Mutating an antibody Fv against ketohydroxyglutarate aldolase

The target, ketohydroxyglutarate aldolase or possibly one domain of it, had this sequence: MISDRIERSPGEKIRVIISIREGVALDDVRDELTRMGLGIENMIPGPIQVITGSVSVKDISRLADVRDVEKIEYDGMVYAL

The starting antibody Fv was: VH: QVQLVQSGAEVKKPGSSVKVSCKASGGTFSHYIYSWVRQAPGQGLEWMGWIAPLLDTTNYAQKFQGRVIITADESSNTAYMELNSLKSEDTAVYYCAKNAEKLTITKKGVLLHELDIWGQGTMVTVSS VL: DIVLTQTPLSLPVSLGDQASISCRSSQSLLDSDGNTYLHWYLQKPGQSPKLLIYKASNRYSGVPDRFSGSGSGTDFTLKISRVEAEDLGVYFCSQSVEGTSRTFGAGTKLELK

Predicted structure:
């Protein structure tokens, strides 16, 4: 049976909102997220801390493994070139 | 708003397989998680599994592990549920339903929410 | 799996009555994000289920304010302040607690006396 699933591009990017544990220095988490493949867009400090950006679909699970990341929310597709 | 339209009723023999389709329209198919839920005549609702098309990831209820295959085709905005080795107790209406929120990932996996949009259901009758 | 026990299984009413349906969970439905992942669905005769209440107490879009959900932890209640004919059908509670299989209660049939 031929698969009914469309093959995703390995480099396809999505926008994400990443929730960061309260009280953690955002600069340190940003640096680690960048090493894991996140293209930073915004950092929002406060009692509810978030980092937003873009990431390839293949790298999403790596972002979730970062210690101070609480959740990753899909925020749309990055516009195609 | 997303709408889910399912394939038509099927009559099947014991031991055969069925593949039910669920076409999404009115939204971005890959943004959401889709679940399959069945209801035997006069009975309650029974969750079968979900798919997150963006991640190409599935999860199945233990009862159906090994018999159910849930897939998705983004080019047609369609999710599929295939149930193998059919028995008479598999006679039911099969529903697809959409997770209310866009895909969310935590350290425990994919976060599930309420099912806000349901397909119209597909009756599958298994009889000799 | 988290077991949801609904009572009563059948609830005969007259139009205009208040109705109350209970859902009891075998474990807490409160998640670490502060949300309670208990939802209510109505299935009218011959129709697919439709979402009424999500996360214990939030009415879904278009649901009349005569419907209200309450409860926390393991004990939940759906109330209908004045039953109308369009409210008849089977009510299901359901949970979607992170890291568990989604489950449903057995249903409560709201029907005329």
């Amino acid at each position: 049976m031929i698969s009914d699933r469309i093959e995703r591009s390995p480099g396809e990017k999505i926008r994400v909102i990443i929730s960061i544990r309260e009280g953690v220095a955002l600069d340190d988490v940003r640096d680690e997220l960048t090493r894991m493949g996140l293209g930073i867009e915004n950092m929002i400090p406060g009692p509810i801390q978030v980092i937003t950006g873009s990431v390839s679909v293949k790298d999403i699970s790596r972002l979730a493994d970062v210690r101070d990341v609480e959740k990753i929310e899909y925020d749309g597709m990055v516009y195609a070139l | 708003q997303v709408q889910l339209v399912q394939s038509g009723a099927e009559v099947k023999k014991p031991g055969s397989s069925v593949k039910v389709s669920c076409k999404a329209s009115g939204g971005t198919f890959s943004h959401y998680i889709y679940s399959w839920v069945r209801q035997a005549p006069g009975q309650g609702l029974e969750w079968m599994g979900w798919i997150a098309p963006l991640l190409d990831t599935t999860n199945y209820a233990q009862k159906f592990q090994g018999r159910v295959i849930i897939t998705a085709d983004e080019s047609s905005n369609t999710a599929y549920m295939e149930l193998n080795s059919l028995k008479s107790e598999d006679t039911a209406v099969y529903y697809c339903a959409k997770n209310a929120e866009k895909l969310t990932i935590t350290k425990k996996g994919v976060l599930l929410h309420e099912l806000d949009i349901w397909g119209q259901g597909t009756m599958v009758t298994v009889s000799s | 799996d988290i077991v949801l026990t609904q009572t009563p299984l059948s609830l005969p009413v007259s139009l205009g009555d208040q109705a109350s349906i209970s859902c009891r969970s075998s474990q807490s439905l409160l998640d670490s994000d502060g949300n309670t992942y208990l939802h209510w669905y109505l299935q009218k005769p011959g129709q697919s289920p439709k979402l009424l209440i999500y996360k214990a107490s939030n009415r879904y879009s278009g649901v009349p304010d005569r419907f209200s959900g309450s409860g926390s932890g393991t004990d939940f209640t759906l109330k209908i302040s004045r039953v109308e004919a369009e409210d008849l059908g089977v009510y299901f509670c359901s949970q979607s607690v992170e890291g568990t299989s989604r489950t449903f209660g057995a249903g409560t049939k709201l029907e005329l006396k």

The site combined strand residues, including Ile14 and Glu70 through Tyr74, with helical Arg8, Val57, Ile60 and Ala64 and a loop containing Val66, Arg67 and Val69. All structures and binding outcomes here were predicted, and none had experimental support. Binder residues are marked HC or LC for heavy or light chain, and unmarked residues are the target's. Numbering is sequential along each chain.

At the start, CDR-H3 lay along the target's strand, with backbone hydrogen bonds joining HC Leu103 to Tyr74 and HC Ile105 to Ile72. HC Lys107 reached the loop, while HC His31 and HC Leu54 both leaned on Tyr74.

With HC Thr57Lys + HC Glu101Asn, the binder was predicted to bind the target more readily. Neither position, in CDR-H2 and CDR-H3 respectively, had a stable target contact before or after, although HC Thr106 began packing against Lys71. The added positive charge or a change in loop shape may have helped indirectly. This mutant became the running best.

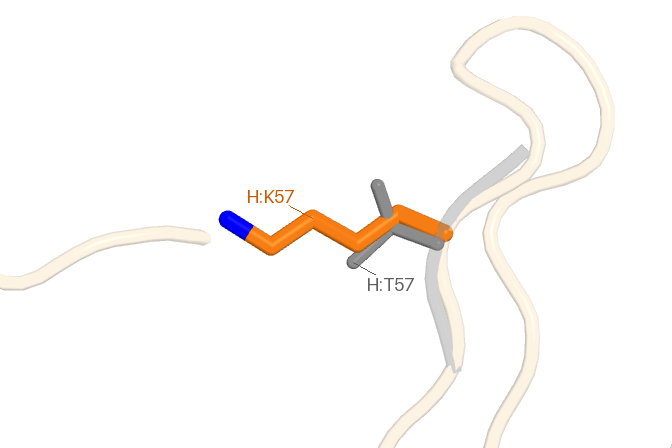
HC Thr57Lys, with the old side chain gray and the new one orange; target residues are blue in these close-ups, but none is near enough to appear here. Dashes in these pictures mark polar contacts in a single prediction; the text counts only contacts that most of the models share.

Given HC His31Val, the binder was expected to bind better. This CDR-H1 position packed against Tyr74 either way, and the histidine's initial hydrogen bond to it was already absent from the running best. A compact nonpolar side chain may simply have suited the aromatic ring better. The valine was carried forward, even though HC Thr106 lost its hold on Lys71.

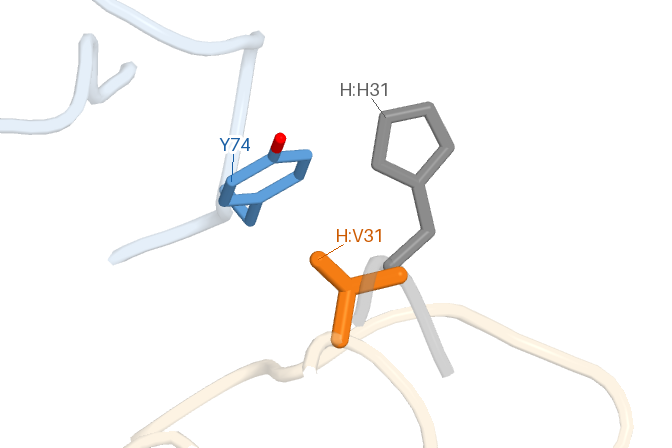
HC His31Val beside Tyr74.

The predicted outcome of HC Ala52Leu + HC Asn99Ser + LC Asn35Asp + LC Glu98Thr was a gain in binding. None of these positions held a steady contact with the target in either form, so any effect was probably indirect. HC Leu103 now packed on Tyr74, HC Leu54 left that ring, and HC Thr106 returned to Lys71. No single mutation could be credited, and all four entered the running best.

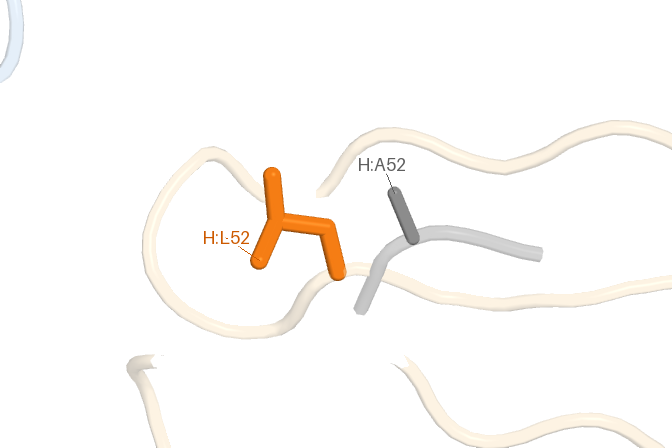
HC Ala52Leu, with no target residue close enough to draw.

When introduced, HC Leu103Ile + HC Thr106Ala severely impaired predicted binding. The isoleucine kept the backbone hydrogen bond to Tyr74 but stopped packing against it, and the alanine only grazed Ala64, Glu70 and Lys71, where threonine had rested on Lys71. Earlier branching in one side chain and lost bulk in the other may have loosened the fit of CDR-H3. The pair was dropped.

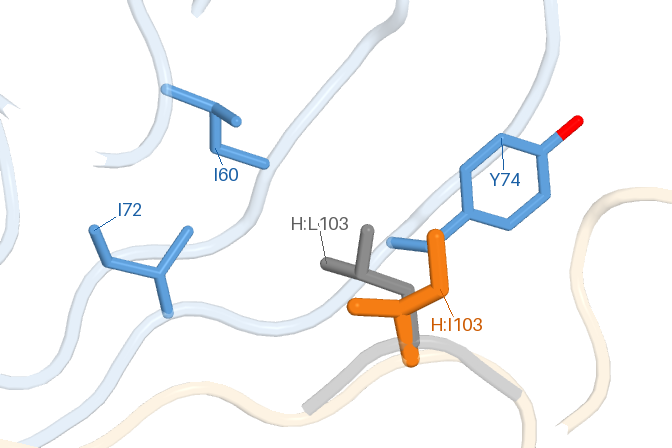
HC Leu103Ile with Ile60, Ile72 and Tyr74.

For HC Thr28Leu + HC Leu55Val + HC Thr104Phe + HC Lys107Arg, the computed verdict was a large loss. The first two positions stayed at the fringe of the interface, while the phenylalanine packed on Glu73 instead of Lys71. The lysine had hydrogen-bonded to the backbone of Ala64 and Val66. The arginine instead bonded to the backbone of Arg67, Val69 and Glu70 and formed a salt bridge with Glu70, but also approached the like-charged Arg21. The pose shifted and HC Leu54 came off Ile14, so the new bonds apparently came at too high a price. The running best stood.

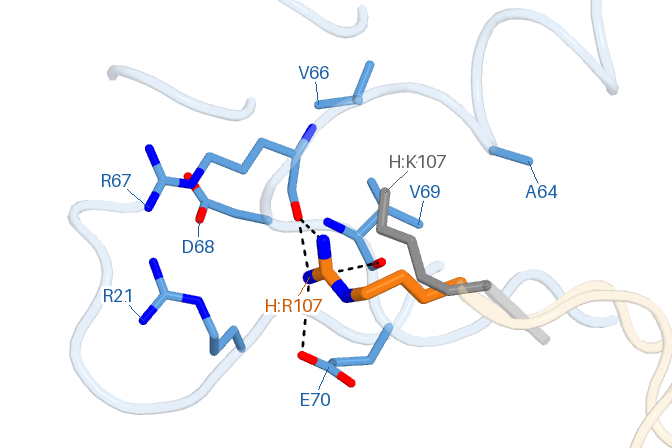
HC Lys107Arg among target residues including Arg21, Ala64, Val66, Arg67, Val69 and Glu70.

Carrying HC Lys102Tyr + HC Thr106Lys, the binder was predicted to bind far less readily. The tyrosine kept the contact with Tyr74 and added Gly76, and the new lysine still packed on Lys71. HC Thr104 picked up Glu73, while HC Leu103 lost its packing on Tyr74. Placing one lysine against another may have caused repulsion, though the two mutations were not tested separately. Neither was kept.

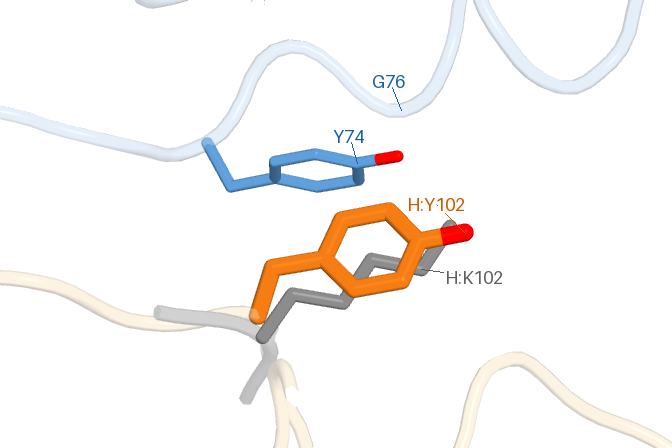
HC Lys102Tyr with Tyr74 and Gly76.

With HC Pro53Leu + HC Leu54Tyr + HC Leu103Tyr + HC Thr104Ile, the binder looked likely to bind much worse. No reliable pose emerged, so the new contacts could not be read. In the running best, HC Leu54 packed against Ile14 and Val57 and hydrogen-bonded to Arg8 through its backbone. Crowding that spot with a ring was one plausible cause, alongside the changes to the strand-pairing part of CDR-H3. The mutant was discarded.

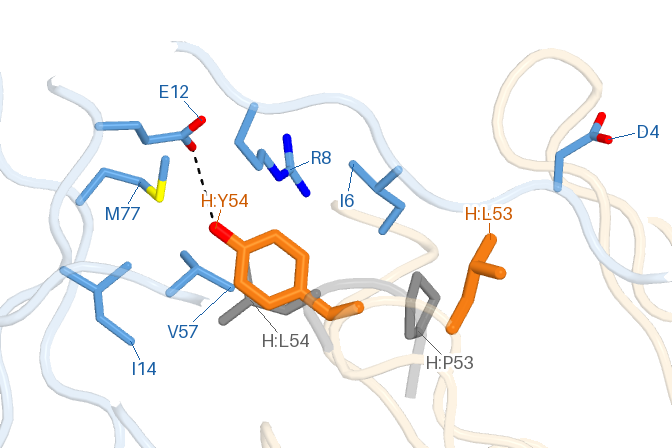
HC Leu54Tyr and HC Pro53Leu near target residues including Arg8, Glu12, Ile14 and Val57.

HC Val110Ile brought no real change in predicted binding and was not adopted. Neither side chain at this CDR-H3 position engaged the target steadily. HC Leu103 stopped packing on Tyr74 here too, which suggested that this contact alone could not account for the earlier losses.

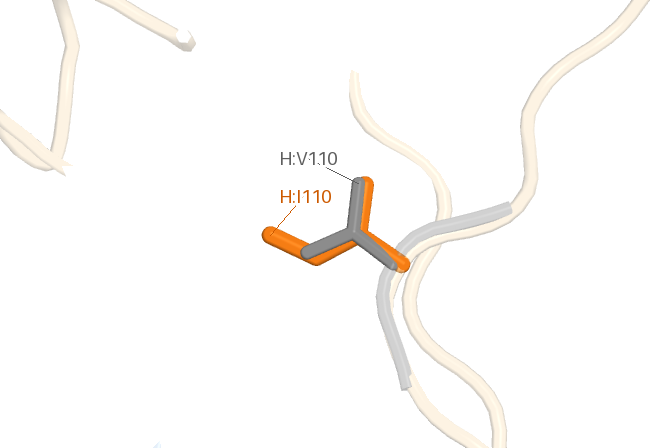
HC Val110Ile, with no target residue within drawing range.

Introduced alone, HC Leu54Ser sharply weakened modelled binding. The leucine's packing on Ile14 and Val57 and its backbone bond to Arg8 gave way to a faint touch on Val57, and HC Leu103 again lost its packing on Tyr74. Serine was probably too small and polar to cover this hydrophobic patch, and the leucine stayed.

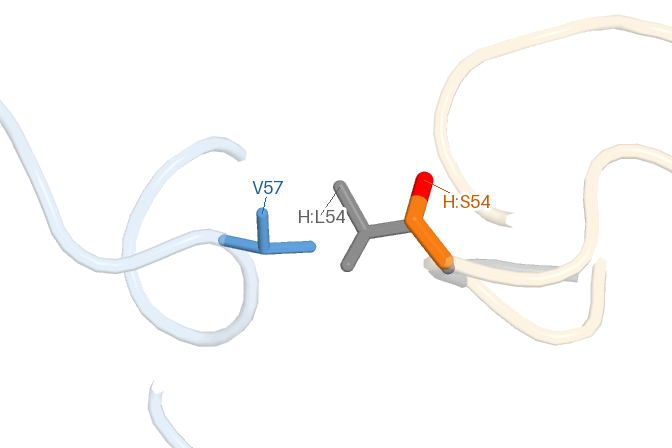
HC Leu54Ser near Val57, with the old binder laid onto the new pose.

The computed verdict on HC Leu54Trp was a large loss. Tryptophan offered ample hydrophobic surface, yet the complex had no trustworthy pose. Together with the serine result, this suggested that the spot by Ile14 and Val57 needed a nonpolar side chain of about leucine's size, and leucine was retained.

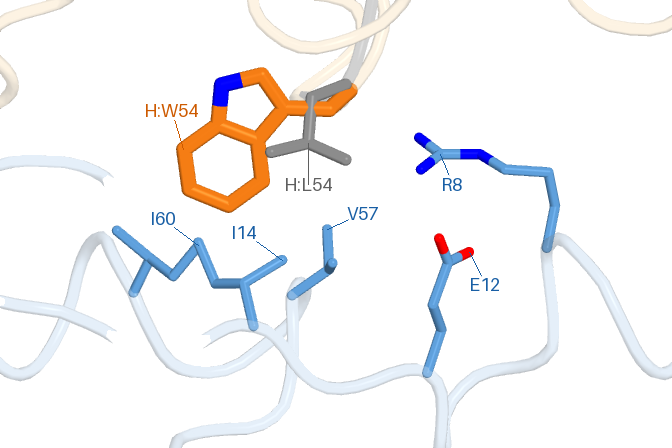
HC Leu54Trp laid onto the earlier design's pose, with Arg8, Glu12, Ile14, Val57 and Ile60.

Bearing HC Pro53His + HC Leu54Phe + HC Leu55Thr + HC Ile105Thr, the binder was predicted to bind far less readily. Its placement was again too uncertain to show contacts. Another aromatic residue had replaced HC Leu54, consistent with a size limit, but its CDR-H2 neighbours had also changed, and HC Ile105, the backbone partner of Ile72, had become more polar. The blame could not be divided, and none was kept.

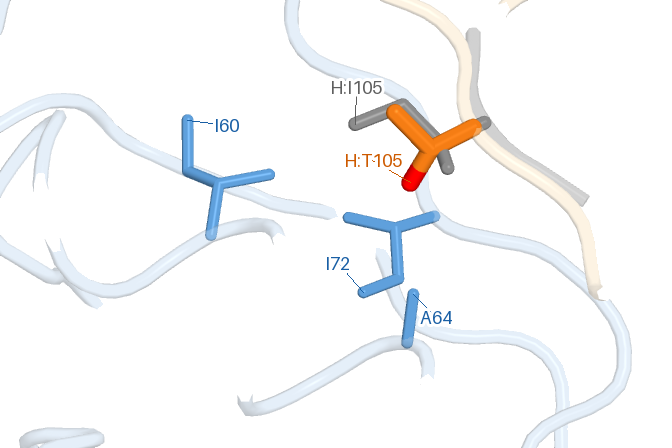
HC Ile105Thr with Ile60, Ala64 and Ile72.

Given HC Lys107Asp, the binder was expected to bind worse. The hydrogen bonds to the backbone of Ala64 and Val66 vanished, the aspartate only brushed Val69 and Glu70, and the pose moved. Lysine can donate hydrogen bonds to backbone carbonyls, whereas a short, negatively charged aspartate cannot, which probably explained the loss. The lysine remained.

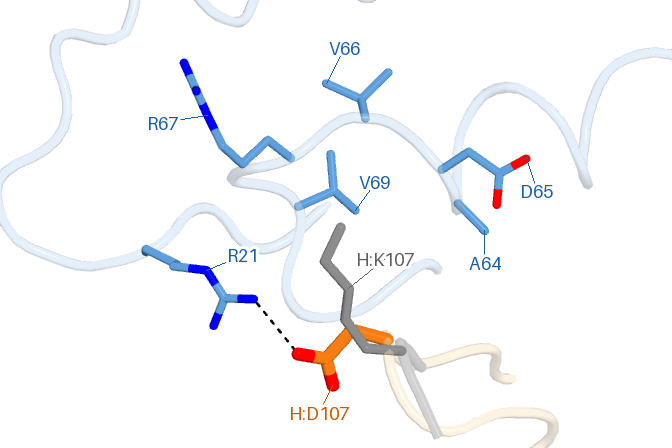
HC Lys107Asp with Arg21, Ala64, Asp65, Val66, Arg67 and Val69.

The modelled outcome of LC Ala56Val + LC Gly99Ser was essentially unchanged binding. These CDR-L2 and CDR-L3 positions had no lasting target contact before or after, and the pair was left out.

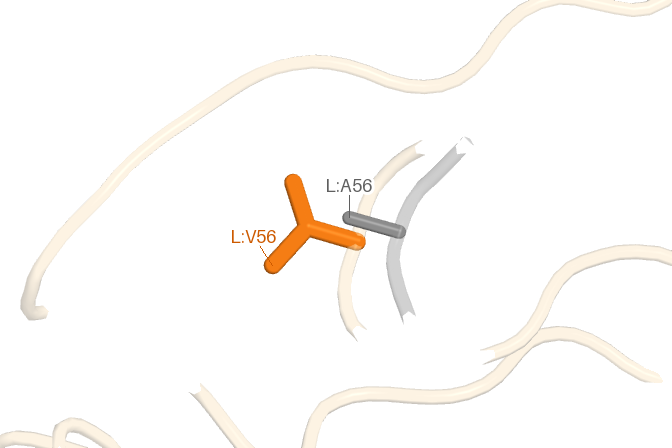
LC Ala56Val, with no target residue near enough to show.

When introduced together, HC Ile33Val + HC Lys102Pro + HC Leu111Val + LC Ala56Val had little effect on predicted binding. Only the proline sat steadily against the target, packing on Tyr74 as the lysine had, while HC Leu103 lost its packing there. The lysine's hydrocarbon portion therefore seemed more relevant than its charge. The running best was unchanged.

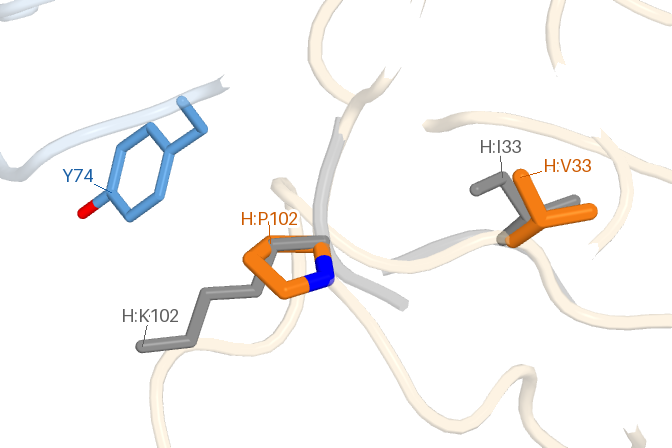
HC Lys102Pro and HC Ile33Val, shown with Tyr74.

For LC Arg102Tyr, the computed verdict was neutral. Neither residue made a steady target contact from CDR-L3, which may explain why trading a charge for a ring mattered so little. It was not carried forward.

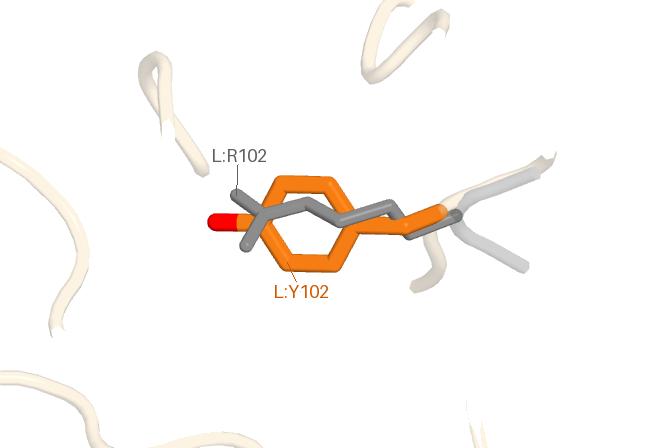
LC Arg102Tyr, with no target residue close enough to appear.

With HC Pro53Ala + HC Leu55Asp + HC Lys102Ala + HC Thr106Arg, the binder was predicted to bind much less readily. HC Ala53 grazed Arg8 as the proline had, and HC Asp55 traded light contact with Val57 and Ile60 for light contact with Arg8. HC Ala102 stayed on Tyr74 and HC Arg106 on Lys71, while HC Leu103 lost its packing on Tyr74. A positive charge beside Lys71 was again a suspect, as was an acid near the hydrophobic patch, but neither was isolated. The set was rejected.

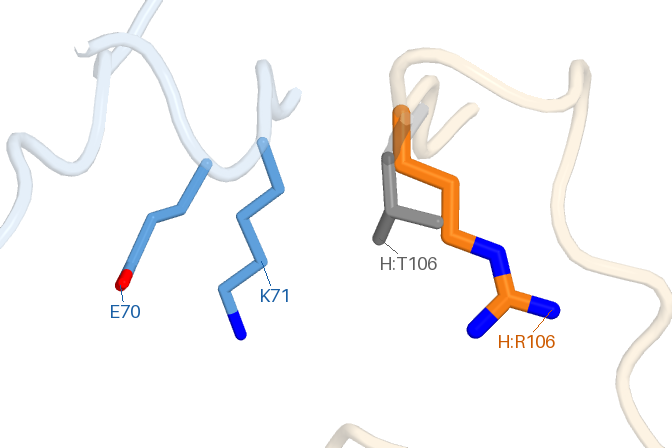
HC Thr106Arg with Glu70 and Lys71.

Given HC Lys102Pro + HC Leu111Val, the binder was expected to bind no differently. Proline again took over the packing on Tyr74, HC Val111 had no steady contact, like the leucine before it, and HC Leu103 lost its packing on Tyr74 without evident cost. The pair was not adopted.

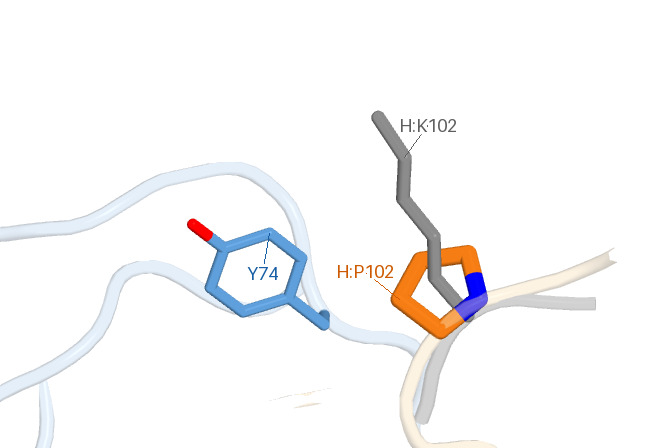
HC Lys102Pro beside Tyr74.

The best design overall combined HC His31Val + HC Ala52Leu + HC Thr57Lys + HC Asn99Ser + HC Glu101Asn + LC Asn35Asp + LC Glu98Thr. It was predicted to bind far better than the start, with a confidently modelled interface that included a salt bridge from framework HC Glu74 to Arg8. Its sequence was: VH: QVQLVQSGAEVKKPGSSVKVSCKASGGTFSVYIYSWVRQAPGQGLEWMGWILPLLDKTNYAQKFQGRVIITADESSNTAYMELNSLKSEDTAVYYCAKSANKLTITKKGVLLHELDIWGQGTMVTVSS VL: DIVLTQTPLSLPVSLGDQASISCRSSQSLLDSDGDTYLHWYLQKPGQSPKLLIYKASNRYSGVPDRFSGSGSGTDFTLKISRVEAEDLGVYFCSQSVTGTSRTFGAGTKLELK

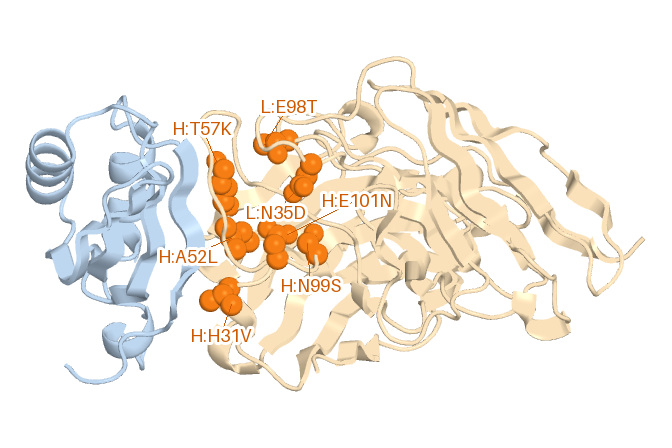
The final complex, with the target pale blue, the binder pale orange and the side chains that differ from the start as orange spheres.

The predictions favored a heavy-chain interface built on backbone pairing of HC Leu103 with Tyr74 and HC Ile105 with Ile72, with HC Thr104 and HC Thr106 resting on Lys71. Around Tyr74, they favored a small nonpolar valine at HC 31 and accepted lysine or proline at HC 102. The clearest preferences were for a medium-sized aliphatic leucine at HC 54, against Ile14 and Val57, and a lysine at HC 107 to donate hydrogen bonds to the backbone of Ala64 and Val66. The other improving mutations lay away from direct contact, and their roles remained unexplained.

The predictions argued against a small polar or bulky aromatic residue at HC 54 and an acid at HC 107. Less certainly, since these came only in combinations, they disfavored replacing HC Leu103, HC Thr104 or HC Ile105, putting alanine or a positive charge at HC 106, and using arginine at HC 107, close to Arg21.